Minibinder variants against a bacterial antibiotic biosynthesis monooxygenase

Target monooxygenase: MIAREWKCRVPEFHSEGFTGYLYETGIKDSSATPGFQGAQIFRRSLAGKVELTLITYWDKLASIHAFAGDDISQARLYPEDEVYELEPELTVQHYEVIEHQLSPEL

Starting binder, 73 residues: SNDYEPVLLIFAKVRKKDGTFDYPIFNIVAEEDEEGFTEEEIEEAVREVMEEMKEEGAELRDIFILFVKKKKQ

In silico complex, binder last:
């Protein structure tokens, strides 16, 4: 299983709107691609901004190529990103998932 | 393979001082030429996350760990 990680930042007042936009664009398009396994959105507060991290999970690298084309390291951006004052990372990280562990007790 | 490096992706749920939640992600890269992480290294990484959160005045409420390999660039 491959994890595809994309990070971005938006002004705090756009956080909810852009999160909804991600569901309508990146997640919708990813979920329609054969080999898609799931998605997560993580948020972290920064001074006056919110960092959003989108993780998508895929059965194999070839499925990501079918979604993102030949250069999977490039972020797939959408036309209305500028409406949200998006600060995207232009590159995307990929990880082979070996194992996961829920933290039992801290 | 030398093409890949072991990484811990640590997904945290933290409670900020104002009572709202944040979900920071920490990535911890294995030491050079290591094939993975020992239990002791994993425990130390979790302690470091807890200490960083305490320094920010936040409370670590939950944690989830992915053990991954990242292709070296």
């Amino acid at each position: 299983m491959i994890a595809r990680e994309w990070k971005c930042r938006v002004p705090e007042f756009h956080s909810e709107g852009f999160t909804g936009y991600l569901y309508e664009t990146g997640i919708k398009d990813s979920s329609a691609t054969p080999g898609f396994q799931g998605a997560q959105i993580f948020r972290r507060s920064l001074a006056g901004k919110v960092e959003l991290t989108l993780i998508t999970y895929w059965d194999k690298l070839a499925s990501i190529h079918a979604f993102a084309g030949d250069d999977i390291s490039q972020a797939r951006l959408y036309p209305e990103d500028e409406v949200y004052e998006l600060e995207p990372e232009l590159t995307v990280q990929h990880y082979e998932v070996i194992e996961h562990q829920l933290s039992p007790e801290l | 393979s030398n093409d890949y490096e072991p990484v811990l992706l640590i997904f945290a749920k933290v409670r900020k001082k104002d009572g709202t939640f944040d979900y920071p992600i920490f990535n911890i890269v294995a030491e050079e030429d290591e094939e993975g992480f020992t239990e002791e290294e994993i425990e130390e990484a979790v302690r470091e996350v807890m200490e960083e959160m305490k320094e920010e005045g936040a409370e670590l409420r939950d944690i989830f760990i992915l053990f991954v390999k990242k292709k070296k660039q």

The site is mostly β-strand. The binder's third strand pairs with the target backbone from Glu96 to Ser103, and its second strand pairs with target Arg43. Side chains from the binder's sheet cover a largely nonpolar target surface that includes Phe42, Thr53, Ile55, Tyr95 and Val97. All structures and binding changes here are computed, with nothing measured in the lab.

1. Predicted affinity following P24I turns out higher. Binder Pro24, in the second strand, rests against target Arg44, and isoleucine keeps that contact, while binder Val68 loses touch with target Glu96. The contacts do not explain the gain, but a β-branched residue may suit the strand better than proline. P24I enters the working design.

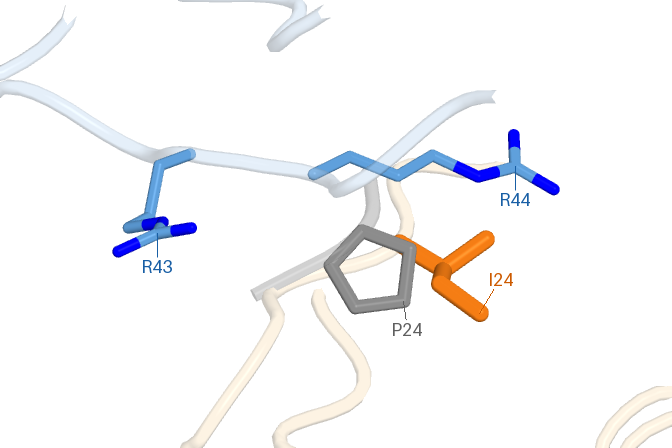
P24I beside target Arg43 and Arg44, with the old side chain gray, the new one orange and target residues blue. Only one of the repeated predictions is pictured each time, with dashes for its possible hydrogen bonds; a bond that most other predictions lack is treated as absent in the text.

2. For the Y23V and F67M variant, the computed verdict is a severely impaired binder. In the working design, Tyr23 lies against target Phe42 and Phe67 against target Glu99. The variant has no reliable placement on the target. Losing the rings may weaken both paired strands, though neither mutation is tested alone.

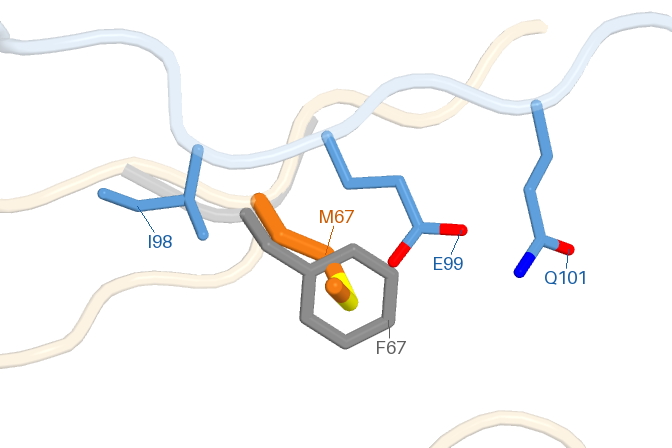
F67M with target Ile98, Glu99 and Gln101.

3. Should the binder carry Y23F and F67E, its affinity is expected to fall sharply. Its position on the target becomes uncertain. Phenylalanine retains the ring that meets target Phe42, whereas glutamate brings a negative charge next to target Glu99. Repulsion is a plausible cause, although the missing tyrosine hydroxyl could also matter.

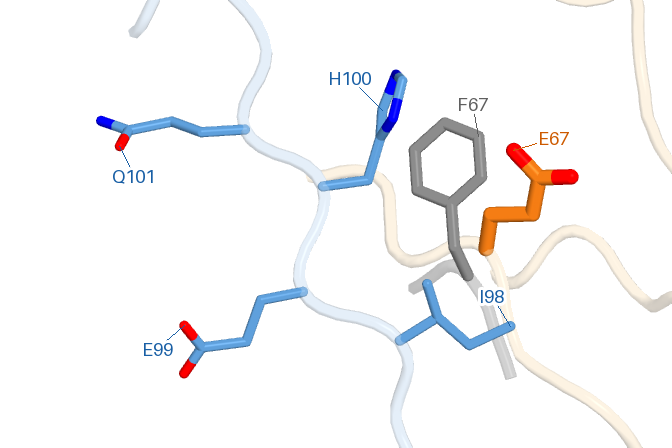
F67E alongside target Ile98 through Gln101.

4. With I63H and I65T in place, the target is predicted to be engaged far worse than by the working design. Both third-strand isoleucines touch target Pro104, and binder Ile63 also reaches target Leu106. More polar side chains probably suit this nonpolar tail poorly, but no dependable complex emerges to show it.

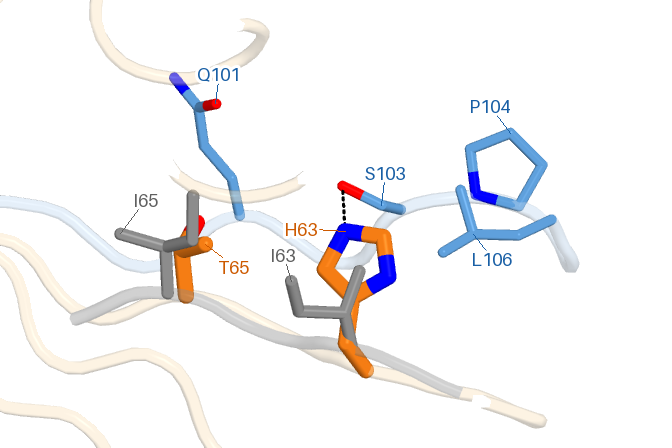
I63H and I65T near target Gln101, Ser103, Pro104 and Leu106.

5. K16H with F21Y on the target: a large predicted impairment. Binder Lys16 hydrogen-bonds to target Ser45, despite lying near the like charge of target Arg43, which binder Phe21 only grazes. The variant's binding mode is unresolved. Histidine might ease the repulsion yet be too short to reach the serine.

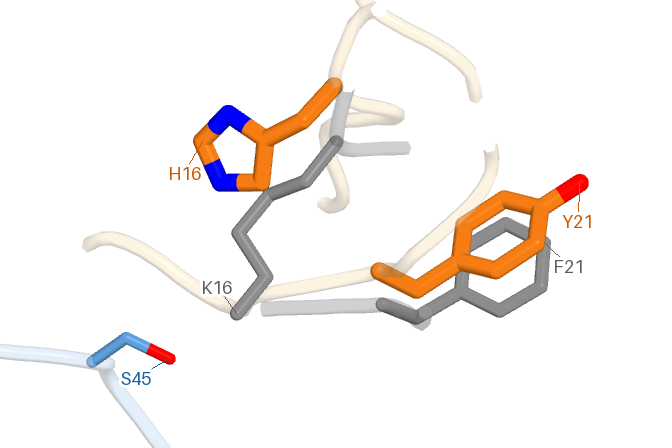
K16H and F21Y with target Ser45.

6. Modelled affinity following L9Y and I25H turns out much lower. Binder Leu9, in the first strand, meets target Tyr95, while binder Ile25, in the second, sits on target Phe42 and Thr53. The new contacts cannot be assigned, but rigid rings bearing polar groups may fit badly between the sheets.

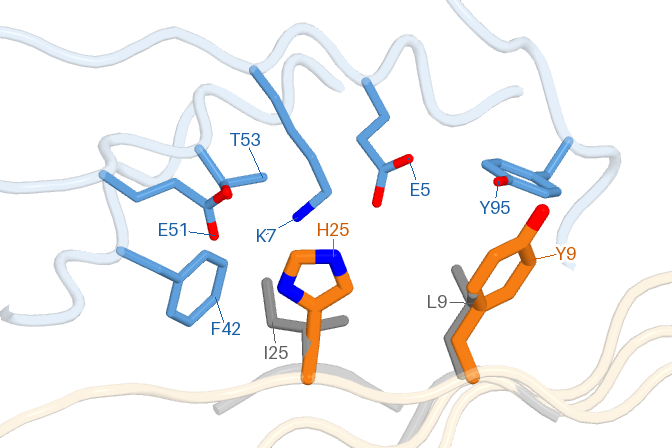
L9Y and I25H overlaid on the working design's pose, near target Phe42, Thr53 and Tyr95.

7. The D22Y and L66H variant is computed to be a far poorer binder, with no settled orientation. Binder Asp22 hydrogen-bonds to the backbone and side chain of target Ser45, and binder Leu66 leans on target His100. A bulky tyrosine is unlikely to reproduce the carboxylate's bonds, and histidine may add to the cost.

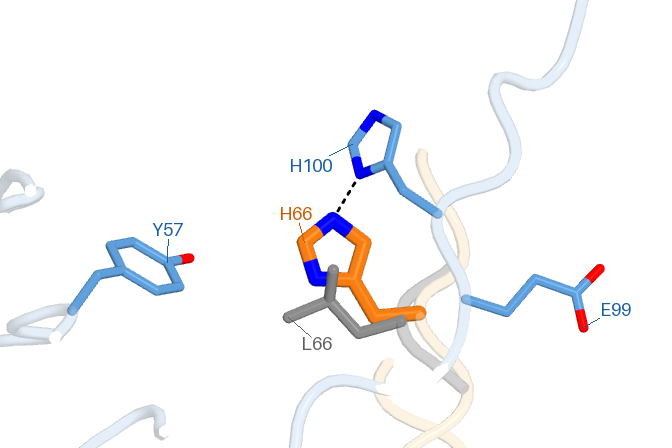
L66H among target Tyr57, Glu99 and His100.

8. Should the binder carry L9F and I25S, its predicted affinity will drop steeply. No convincing complex forms in the model. Serine offers little to replace isoleucine's cover of target Phe42 and Thr53, and phenylalanine may crowd target Tyr95 where leucine fits.

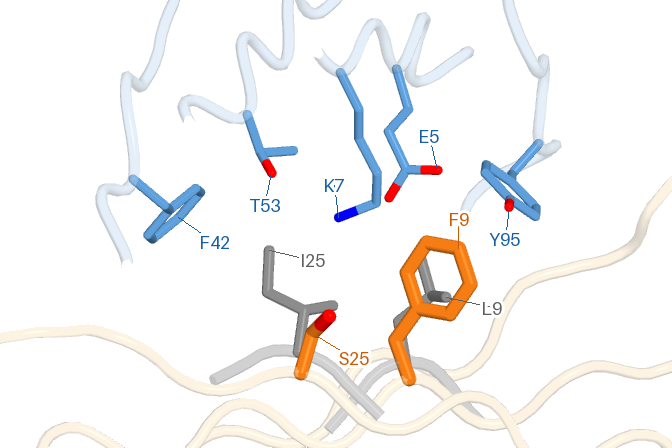
L9F and I25S superimposed on the working design's pose, with target Phe42, Thr53 and Tyr95.

9. With L66K and F67Y in place, modelled engagement is much weaker than for the working design. These third-strand neighbours ordinarily contact target His100 and Glu99, respectively, but the variant cannot be placed reliably. Partly burying lysine's charge may be costly; the effect of the added hydroxyl cannot be separated from it.

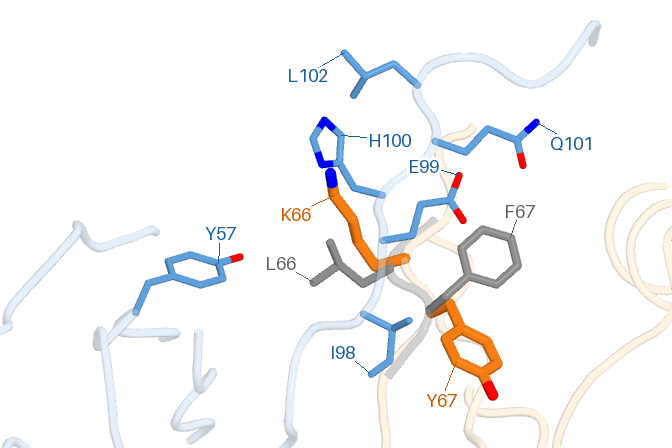
L66K and F67Y laid onto the working design's pose, by target Tyr57, Glu99 and His100.

10. I63V with F67P on the target: a severe impairment is predicted, and the bound arrangement is unclear. The backbone of binder Phe67 hydrogen-bonds with target Ile98 and Glu99. Proline lacks an amide hydrogen and probably disrupts that pairing, while valine shortens the side chain facing target Pro104 and Leu106.

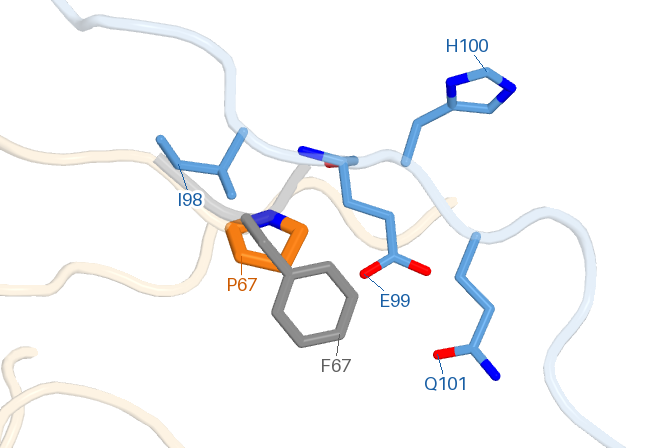
F67P overlaid on the working design's pose, along target Ile98 through Gln101.

11. Computed affinity following N27Q and V68I turns out far lower. Binder Asn27 just brushes target Tyr95, and binder Val68 nestles against target Tyr95 and Val97. Each mutation adds only a methylene group, so space may be tight here, although there is no trustworthy structure to confirm crowding.

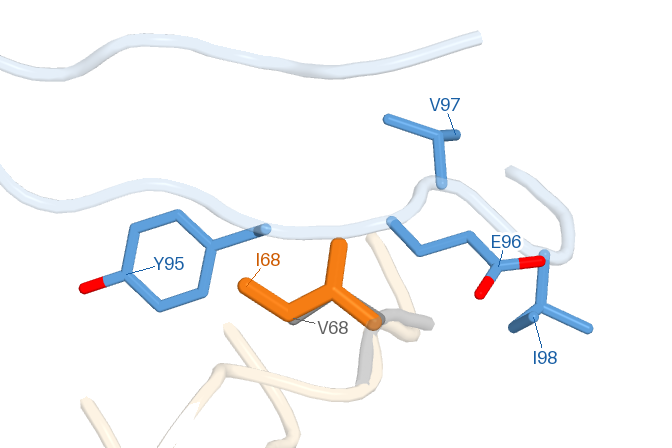
V68I set on the working design's pose, beside target Tyr95 through Ile98.

12. For the I24G and V68K variant, the predicted verdict is a greatly weakened binder with no defined interface. Glycine removes the side chain that meets target Arg44 and may loosen the second strand. Lysine would put a charge where valine makes nonpolar contact with target Tyr95 and Val97.

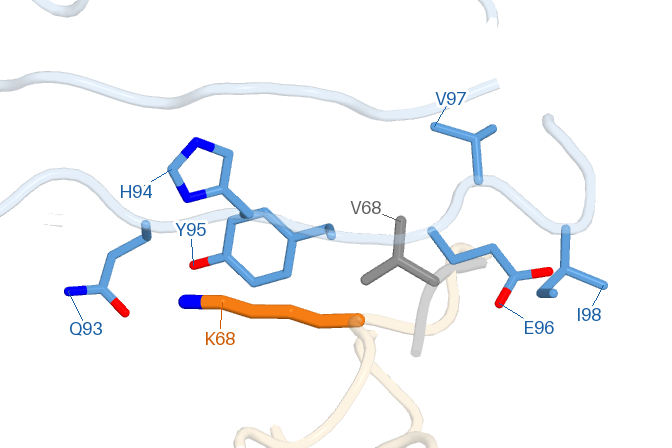
V68K superimposed on the working design's pose, with target Gln93 through Ile98.

13. Should the binder carry I63V and F67G, its affinity is expected to fall a long way. The model finds no firm placement. Glycine gives up the side-chain contact with target Glu99, and its flexibility may undermine strand pairing. Valine's share, near target Pro104 and Leu106, remains unknown.

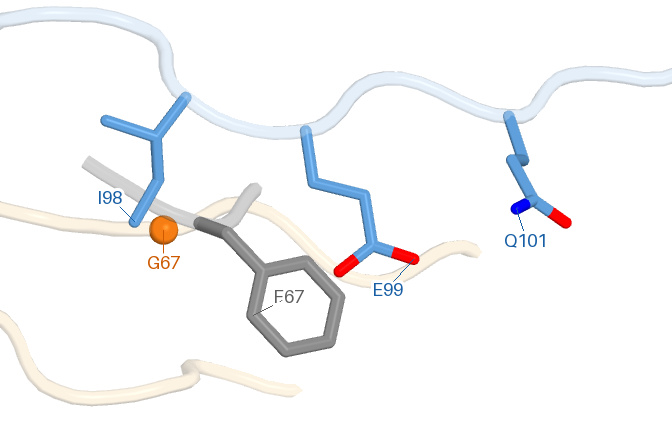
F67G opposite target Ile98, Glu99 and Gln101.

14. With N27D and D62V in place, the target is predicted to be held far less well than by the working design. Binder Asp62 hydrogen-bonds to target Ser103, which a valine side chain cannot do, and N27D adds charge beside target Tyr95. Either could contribute, as the variant's contacts are undetermined.

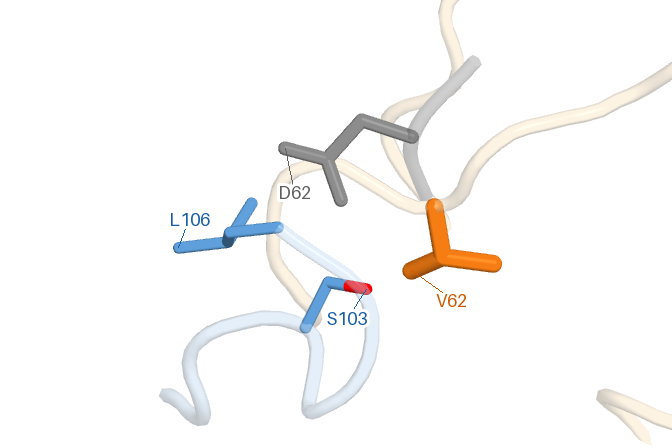
D62V near target Ser103 and Leu106.

15. K16Y with D22E on the target: a major predicted impairment, without a credible bound structure. Binder Lys16 and Asp22 both hydrogen-bond to target Ser45. Glutamate preserves aspartate's charge but extends its reach, and tyrosine replaces a flexible amine with a ring, so the bonding geometry may be lost.

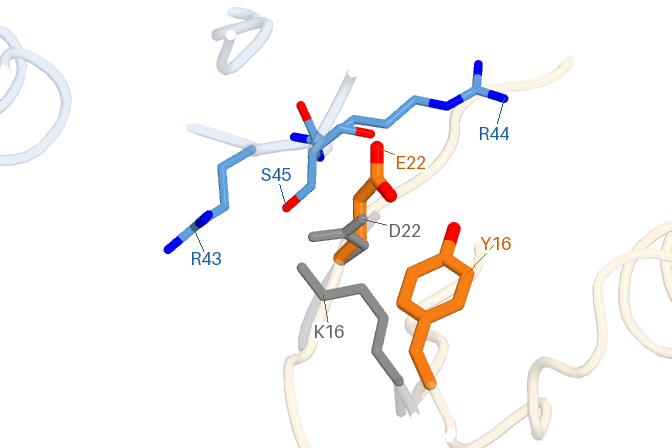
K16Y and D22E laid onto the working design's pose, by target Arg43, Arg44 and Ser45.

16. Predicted affinity following I25V and D62I turns out much lower, and the docking is uncertain. Valine trims the side chain covering target Phe42 and Thr53, while isoleucine removes the carboxylate bonded to target Ser103. The parallel with variant 14 suggests that binder Asp62 matters, though neither variant isolates it.

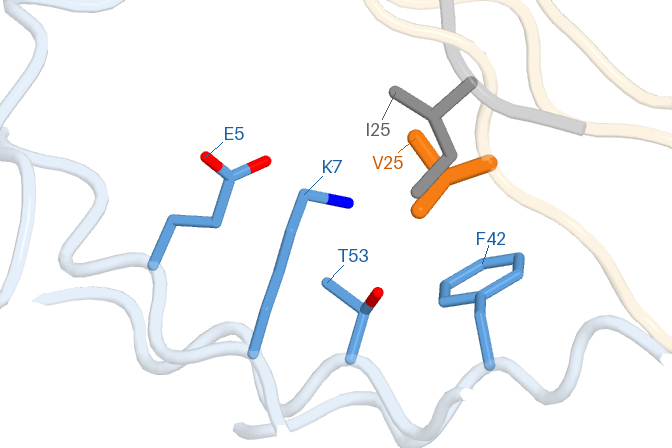
I25V with target Glu5, Lys7, Phe42 and Thr53.

17. For the L9M and F67L variant, the computed verdict is an improved binder. Binder Met9 keeps the contact with target Tyr95. Binder Leu67, like the phenylalanine, pairs with the backbone of target Ile98 and Glu99 and lies against Glu99, so a ring is unnecessary here. Binder Ile63 loses contact with target Pro104. These contacts leave the gain unexplained, and the mutations join the working design together.

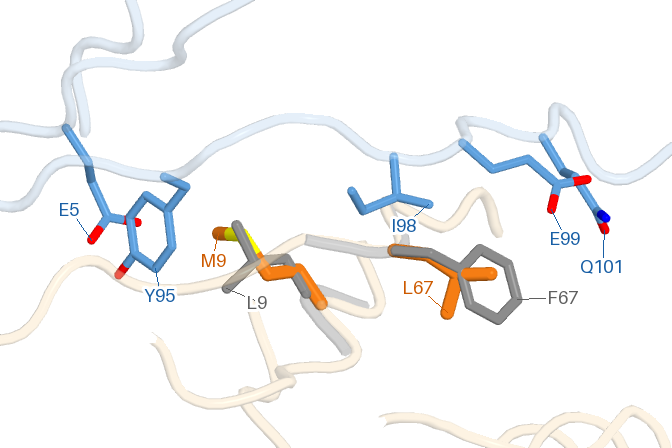
L9M and F67L with target Glu5, Tyr95, Ile98, Glu99 and Gln101.

18. Should the binder carry I25N, its modelled affinity will fall. Isoleucine's packing against target Phe42 and Thr53 gives way to a glancing contact with target Lys7. Binder Ile24 also parts from target Arg44, although binder Ile63 and Lys69 gain packing against target Pro104 and Glu96, respectively. This lone mutation suggests that the patch needs nonpolar cover, and the working design keeps Ile25.

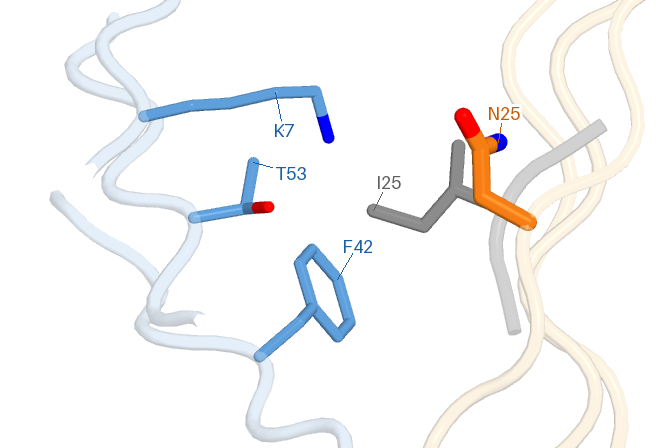
I25N beside target Lys7, Phe42 and Thr53.

19. With R61V and K71L in place, the target is predicted to be engaged better than by the working design. Binder Lys71 offers only backbone pairing with target His94; leucine retains it and also packs against target Ile2, His94 and Tyr95. At the strand's other end, binder Arg61 has no lasting contact, whereas Val61 skims target Leu106, which binder Leu60 now touches again. Added nonpolar contact probably helps, though neither mutation can take sole credit. Both are kept.

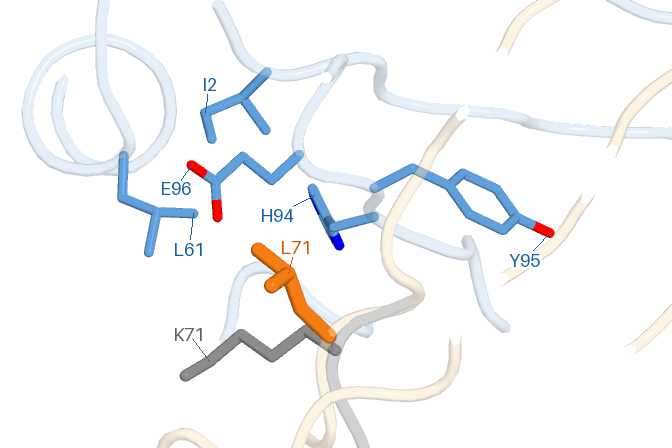
K71L among target Ile2, Leu61, His94, Tyr95 and Glu96.

The best design is variant 19, which carries L9M, P24I, R61V, F67L and K71L. It has a confidently modelled interface and is predicted to bind far better than the starting binder.

Final binder: SNDYEPVLMIFAKVRKKDGTFDYIIFNIVAEEDEEGFTEEEIEEAVREVMEEMKEEGAELVDIFILLVKKLKQ

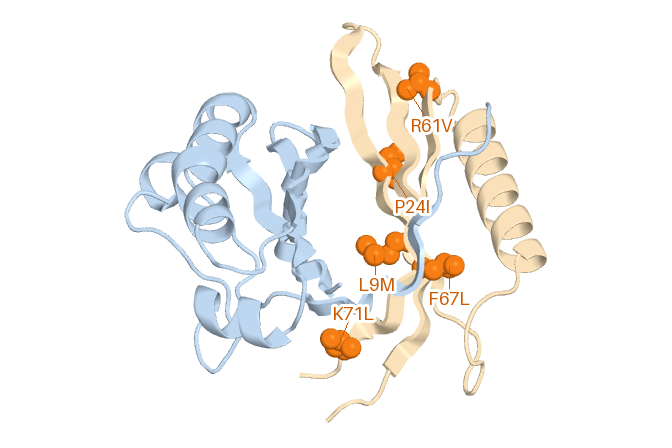
The whole final complex, with the target pale blue, the binder pale orange and side chains that differ from the start as orange spheres.

The predictions favor a binder that pairs its backbone with the target at Arg43 and along His94 to Gln101. On the binder's second strand, they prefer isoleucine to proline at 24 and a nonpolar Ile25 over target Phe42 and Thr53, with binder Phe11 and Tyr23 also covering Phe42. On the third, they favor aliphatic side chains: isoleucine at 63 and 65, leucine at 66 and 67, a compact valine at 68, and leucine at 71 reaching target Ile2 and Tyr95. The favored polar contacts run from binder Lys16 and Asp22 to target Ser45, and from binder Asp62 to target Ser103.

The clearest thing to avoid is a polar residue at binder position 25. On the weaker evidence of paired mutations, the predictions also disfavor rings at 9, proline, glycine or glutamate at 67, polar or charged residues at 63, 65, 66 and 68, and replacing the side chains that hydrogen-bond to the target's serines.